# Fitting a minibinder to a DUF306 protein

How can one small protein suit a surface where greasy and charged side chains lie side by side? This site, on a DUF306 domain-containing protein from Gammaproteobacteria, combines a leucine-rich helix with strands that mix hydrophobic, polar and charged residues. All structures and binding outcomes here are computed predictions, not measurements.

Target sequence: MKYTLSSAALLALLIFLPSATAQDSGATPLVGSWGGPLVIGEDDLGLIFNITMADGEYSASMISDGLGIYGMPADRVSLRGLSLTVIIRRLDVEFTGTLRFDEAGEELLRIDASWFQGSEMVPVVLRPVE

Starting minibinder, 78 residues: MPFDLDREEVVEELFEAYRELRAQGVPPREAKRALHKRFNDAIWDFADVDDDEELEEVAEFMRRVIRAFLKRAEEADQ

Predicted structure:
């Protein structure tokens, strides 16, 4: 079943988004490889984050064929509730996203995110990859 | 598409919100970033995506809206 929504109703939601009390899932479903398009201008540069966990701390490495990057470590990976932040200082990149689980809250389906780099600000959706 | 949103209307509403933030003294980069994130959250909270093709359609719509919004915001700041 699809919903229809006028643009005016959508923007009313932008002004008064309810505060969601999201609990940290506690599990490490974030560990793994996450990939999707990184479209800057008209070019899809590609983006993969390989995320690992050790000693209670997340780490990530980045792959982007279009940028010629094949394993650049992130300087910071933090997860607060469902909000993921990845910082890569060498590239002046801040990646921020929301973890989207299935309706039962059991499977992490994707990461709905934003890529901020200098004046570039683009939406990015990452899904599990092998 | 899982929804029927007019791209130009959404861009216009984002730009109106941008002008309001700027009038409140929010710096340009901070305002663009905040509205980008609010827009992303609102779309994904609203969209009921059934499959990968719909997911890509929504992602493309979002990219087009954000690109147009940022262009208008930059032109307004010149």
């Amino acid at each position: 079943m699809k919903y229809t929504l006028s643009s005016a109703a959508l923007l009313a939601l932008l002004i008064f988004l309810p505060s969601a009390t999201a609990q940290d899932s506690g599990a490490t479903p974030l560990v793994g490889s996450w990939g999707g398009p990184l479209v800057i201008g008209e070019d899809d540069l590609g983006l993969i984050f390989n995320i690992t966990m050790a000693d209670g701390e997340y780490s990530a490495s980045m792959i982007s064929d279009g940028l010629g990057i094949y394993g650049m470590p992130a300087d910071r990976v933090s997860l607060r509730g469902l909000s993921l932040t990845v910082i890569i200082r060498r590239l002046d990149v801040e990646f921020t996203g929301t973890l989207r689980f299935d309706e039962a809250g059991e499977e992490l389906l994707r990461i709905d995110a934003s890529w901020f780099q200098g004046s570039e600000m683009v939406p990015v959706v990452l899904r599990p990859v092998e | 598409m899982p929804f029927d949103l007019d791209r130009e209307e959404v861009v216009e509403e984002l730009f109106e919100a941008y002008r309001e933030l700027r009038a409140q003294g929010v710096p340009p980069r901070e305002a663009k970033r905040a509205l980008h994130k609010r827009f992303n959250d609102a779309i994904w909270d609203f969209a009921d995506v059934d499959d990968d093709e719909e997911l890509e359609e929504v992602a493309e719509f979002m990219r087009r809206v954000i690109r147009a919004f940022l262009k208008r915001a930059e032109e307004a700041d010149q």

Each design is made from, and compared with, the best so far, called the baseline. Residues belong to the binder unless labelled as the target's.

## The target's helix and the facing strands

Q: What follows from L to Y at position 14 in helix 1 and R to L at position 29 in helix 2?

A: Predicted binding is far worse. Y14 loses a light touch on target L11 and L14, and L29 cannot keep arginine's hydrogen bond to the target G118 backbone. Either loss could matter.

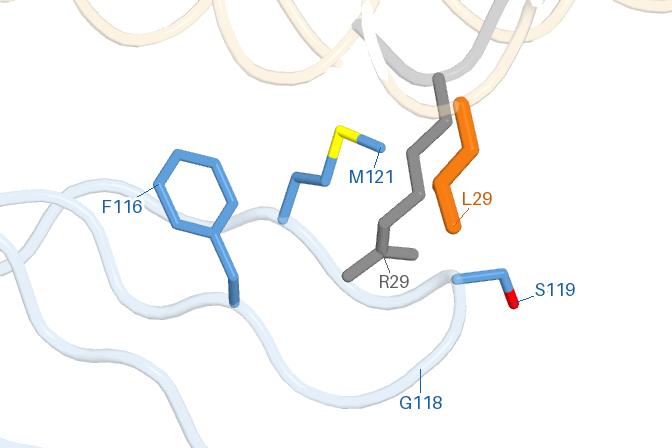
R to L at position 29 near target G118 and M121, with the old side chain gray, the new one orange and target residues blue. Only one of the repeated predictions is pictured each time, with dashes for its possible hydrogen bonds; the description keeps to bonds found in a majority of the models.

Q: What about D to G at position 4 in the opening loop, with E to A at position 13 in helix 1?

A: The modelled interface deteriorates. G4 no longer brushes target L5, and the short A13 only grazes target L11, where glutamate packs.

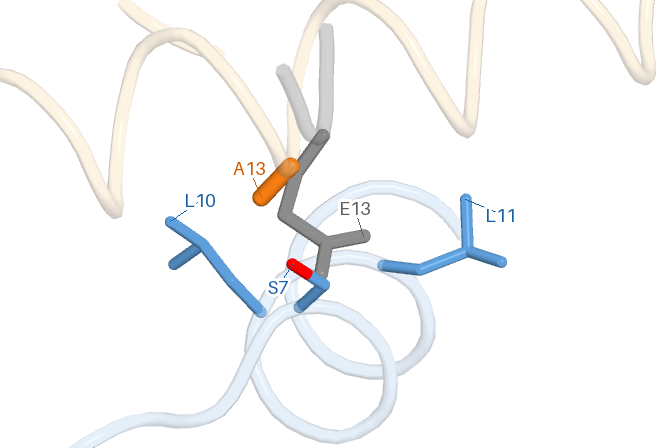
E to A at position 13 beside target S7, L10 and L11.

Q: How do E to Q at position 9 in helix 1 and R to L at position 33 in helix 2 fare?

A: They are predicted to impair binding greatly. In the baseline, E9 hydrogen-bonds to target S7 and R33 forms a salt bridge with target E94. Leucine cannot pair charges, but no reliable pose emerges to confirm that explanation.

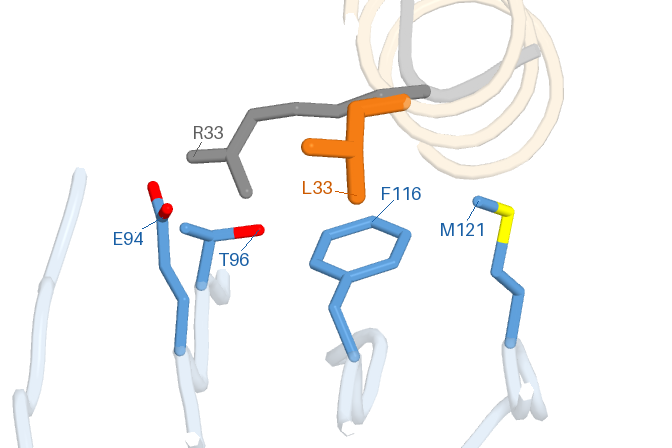
R to L at position 33 near target E94 and F116.

Q: What comes of P to W at position 2 in the opening loop and N to W at position 40 in helix 2?

A: The design is predicted to bind much worse. W2 loses proline's faint contacts. W40 keeps a hydrogen bond to the target A113 backbone and lies against target P123, but drops the bond to target S114. Losses elsewhere suggest that its bulk disturbs the fit.

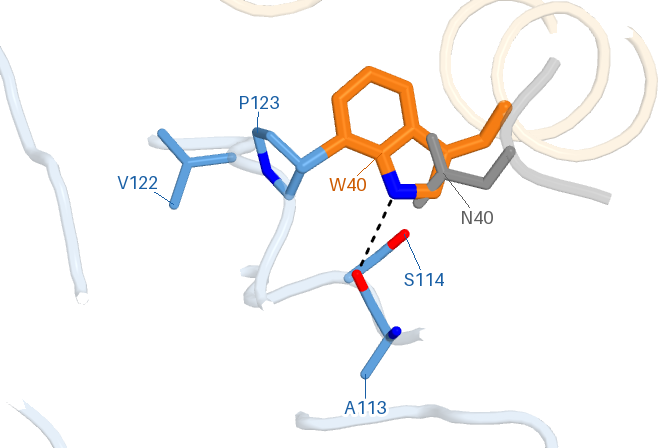
N to W at position 40 beside target A113, S114 and P123.

Q: Does anything change with R to N at position 38 in helix 2 and R to K at position 67 in helix 3?

A: Predicted binding is about the same, so the baseline stays. N38 still meets target L14, adding a bond to its backbone and contact with target L17. K67 trades a hydrogen bond to the target G41 backbone for a salt bridge with target E42.

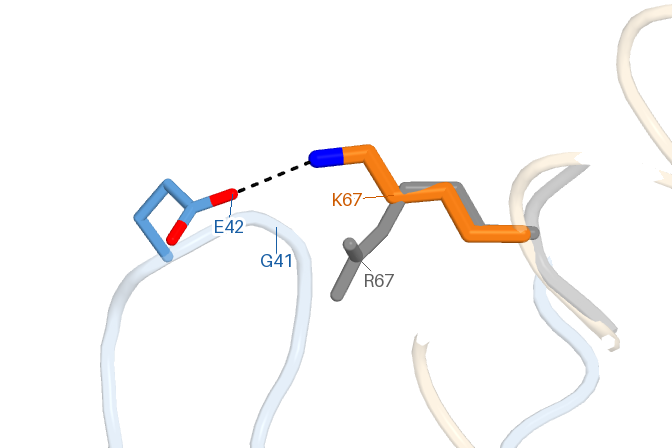
R to K at position 67 near target G41 and E42.

Q: What do F to W at position 39 and A to V at position 42, both in helix 2, do?

A: They are predicted to impair binding. Both positions leave target L14, with W39 meeting target L10 and V42 meeting target L13. E9, E13 and I43 lose packing, so the larger side chains may unsettle the fit along this helix.

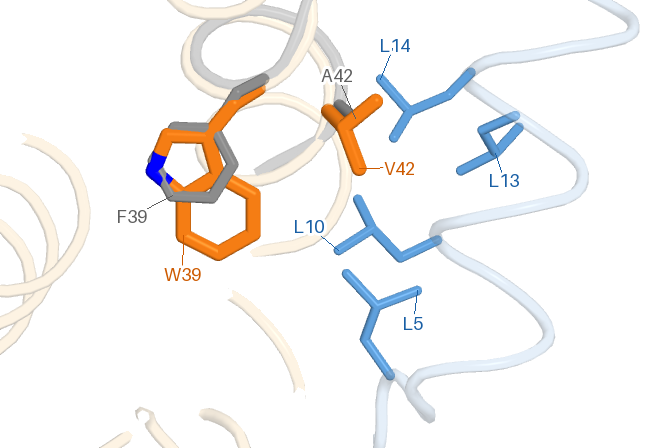
F to W at position 39 and A to V at position 42 near target L10, L13 and L14.

Q: And E to Q at position 13 with N to T at position 40?

A: The modelled interface deteriorates sharply. Q13 moves from target L11 to target S7. T40 retains the hydrogen bond to target S114 but not to target A113. Packing by A42, I43 and L55 also suffers, and neither mutation can be blamed alone.

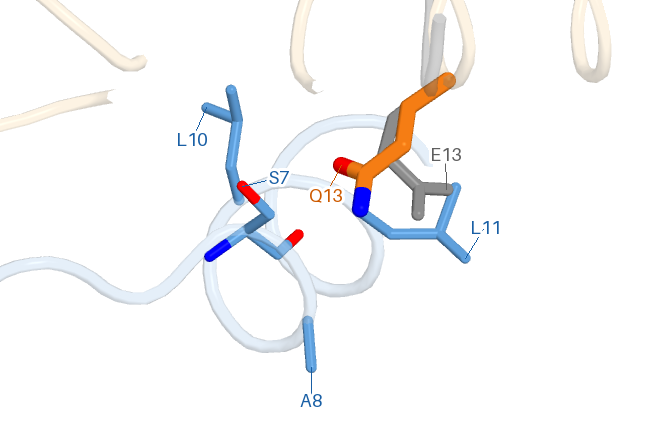
E to Q at position 13 beside target S7 and L11.

## The strand face and its charged rim

Q: What happens with K to M at position 32 in helix 2 and R to W at position 63 in helix 3?

A: Binding is predicted to be far worse. Baseline K32 rests on target M121, and R63 on target V39 and P123. The new pose is too uncertain for contacts to explain the result.

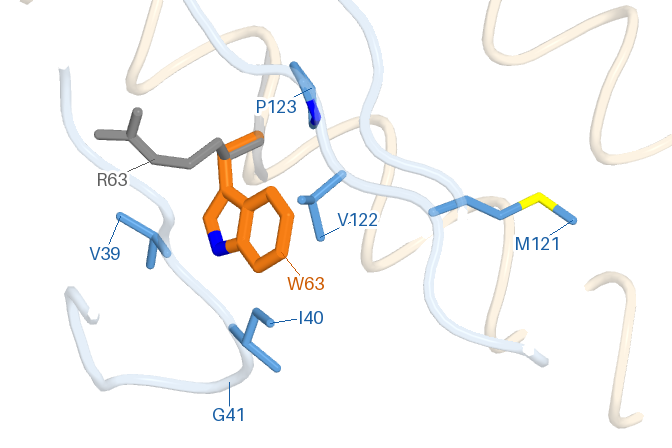
R to W at position 63, laid onto the baseline pose, near target V39 and P123.

Q: How does E to A at position 13 fare alongside W to F at position 44 in helix 2?

A: The pair is predicted to impair binding severely. A13 again only skims the target helix. F44 keeps contact with target D112 and V125 but loses tryptophan's packing against target R110, perhaps because its ring is smaller.

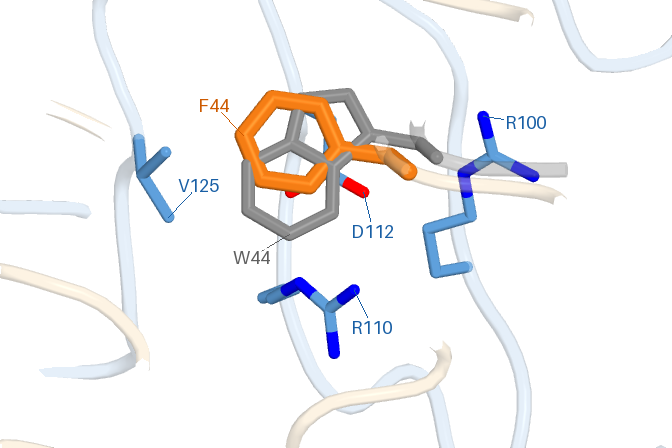
W to F at position 44 among target R110, D112 and V125.

Q: What about R to V at position 38 with W to Q at position 44?

A: The design is predicted to bind far worse. V38 preserves contact with target L14. Q44 hydrogen-bonds to target R110 but leaves target V125, suggesting that a polar bond cannot replace a broad aromatic surface here.

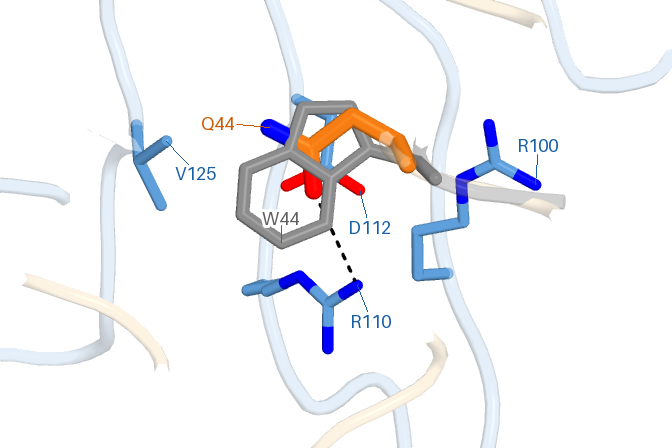
W to Q at position 44 among target R110, D112 and V125.

Q: What follows from K to L at position 37 in helix 2 and A to L at position 59 in helix 3?

A: The modelled interface improves, and both mutations enter the baseline. Where lysine only brushes target T98, L37 packs against target F116. L59 reaches target P123 and V125, where alanine has no steady contact. Covering these hydrophobic residues probably outweighs some packing lost at target L5 and L10.

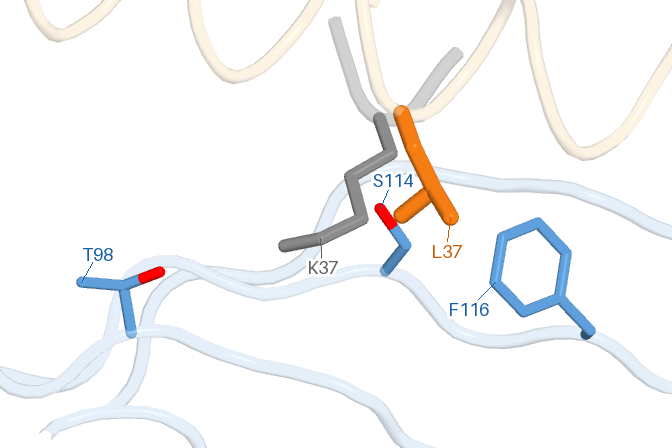
K to L at position 37 near target T98 and F116.

Q: What do D to E at position 45 in helix 2 and L to Y at position 70 in helix 3 do?

A: They are predicted to impair binding greatly. Baseline D45 pairs with target R100, and L70 sits against target M121. The larger replacements may fit poorly, but without a trustworthy pose the cause stays open.

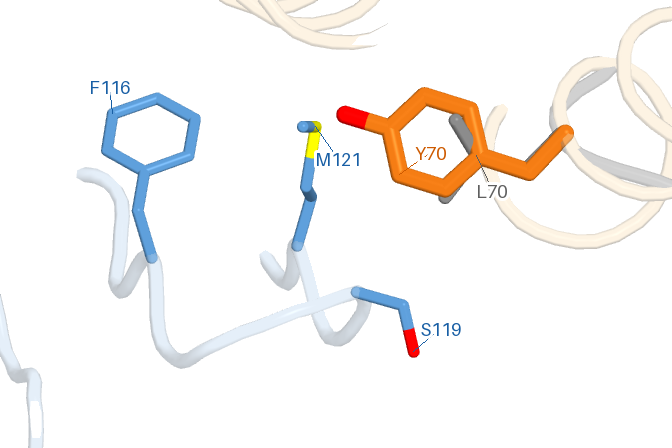
L to Y at position 70, laid onto the baseline pose, near target F116 and M121.

Q: How do H to Q at position 36 in helix 2 and L to Y at position 55 in helix 3 fare?

A: Predicted binding is much worse. Q36 keeps the hydrogen bond to target S114 and adds one to the target V122 backbone, but stops packing against both. Y55 bonds to target R110 but leaves target V125. The new hydrogen bonds seem not to repay the lost packing.

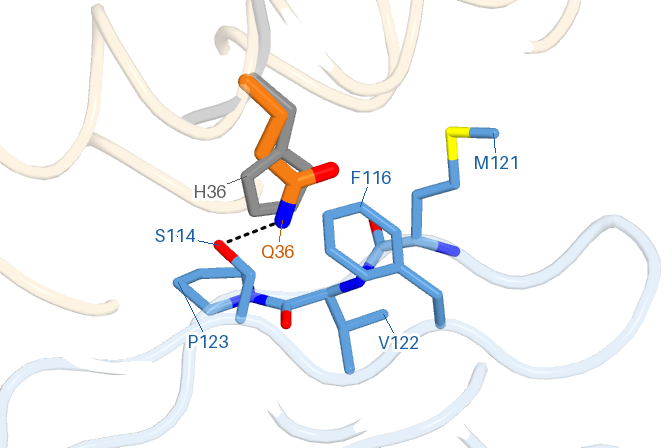
H to Q at position 36 near target S114, F116 and V122, with the old binder laid onto the new pose.

Q: What comes of N to V at position 40 and L to I at position 55?

A: They are predicted to improve binding, and both join the baseline. V40 gives up the hydrogen bond to target S114 for light contact. I55 keeps target R110 and V125 but releases target R127. These local changes do not explain the gain, though new contacts elsewhere, including a V49 backbone bond to target R110, may contribute.

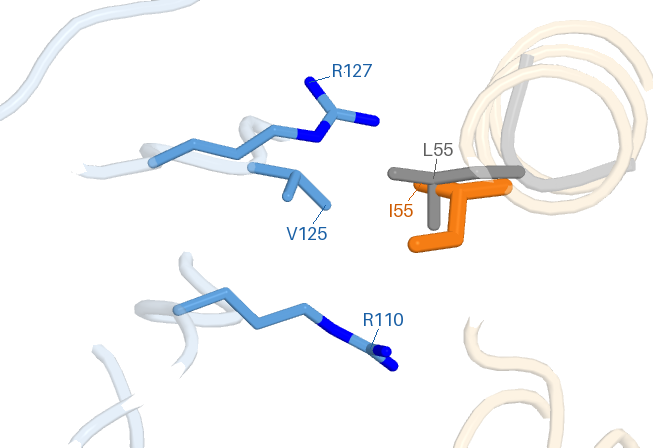
L to I at position 55 near target R110, V125 and R127, with the old binder laid onto the new pose.

Q: And R to N at position 29 with H to R at position 36?

A: The modelled interface deteriorates greatly, and the pose shifts. N29 loses the bond to target G118. R36 still touches target M121 but abandons target S114, F116 and V122 for the target S119 backbone, suggesting that arginine cannot reproduce histidine's compact fit.

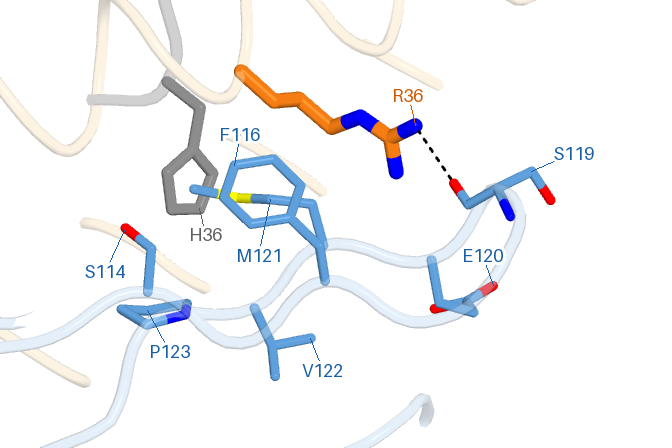
H to R at position 36 near target S114, S119 and M121.

## Along the leucine-rich helix

Q: What happens with M to V at position 1, the chain's start, and R to A at position 38?

A: Predicted binding is essentially unchanged, and the baseline stays. V1 loses a faint touch on target K2, and A38 loses packing against target L14. Those contacts appear dispensable.

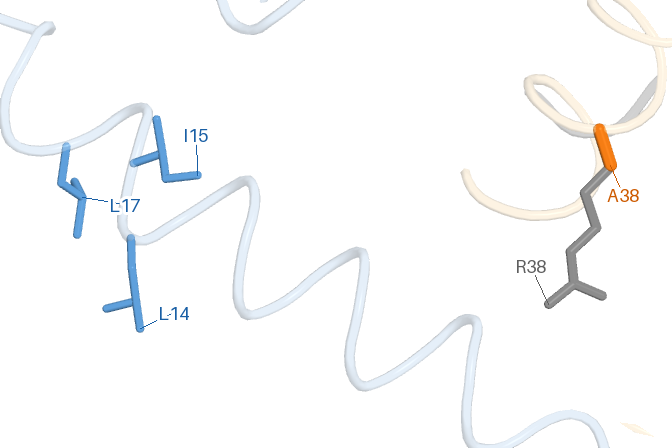
R to A at position 38 near target L14 and L17.

Q: What about E to L at position 13 with V to T at position 40?

A: The modelled interface holds about level, and neither mutation is kept. L13 still rests on target S7 but loses the bond to the target L11 backbone. T40, similar in shape to valine, only grazes target S114 and P123.

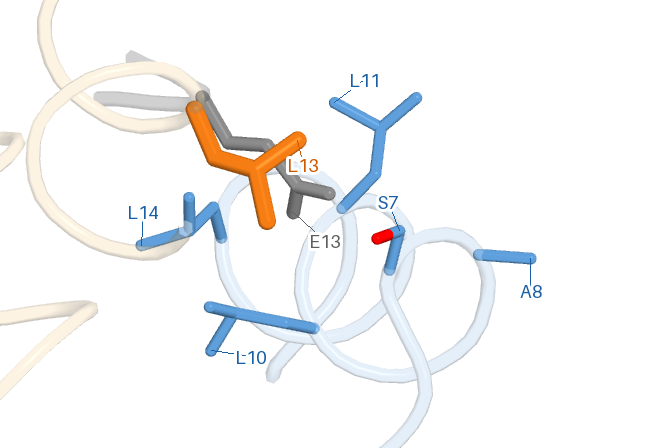
E to L at position 13 beside target S7 and L11.

## The whole interface

The best design is predicted to bind far better than the start, with a confidently modelled interface. It carries K to L at position 37, N to V at position 40, L to I at position 55 and A to L at position 59.

Final sequence: MPFDLDREEVVEELFEAYRELRAQGVPPREAKRALHLRFVDAIWDFADVDDDEEIEEVLEFMRRVIRAFLKRAEEADQ

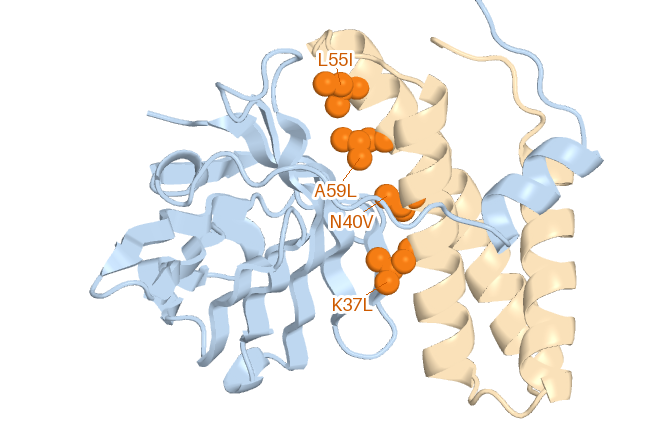
The final complex, with the target pale blue, the binder pale orange and side chains that differ from the start as orange spheres.

The predictions favor moderate-sized hydrophobic side chains over the strands: L37 on target F116, L59 on target P123 and V125, and I55 on target R110 and V125. They also favor keeping the rings of H36 and W44, and a compact valine or threonine at position 40. Around this core, the best model pairs R33 with target E94, D45 with target R100, D50 with target R110 and D52 with target R127, while E9 and R29 supply hydrogen bonds.

Position 38 appears tolerant, position 67 can take lysine, and position 13 can take leucine. The predictions disfavor designs that put larger aromatics at positions 14, 39, 40, 55, 63 or 70, or that exchange strand packing for hydrogen bonds. Because the mutations come in pairs, each single-position preference remains an inference.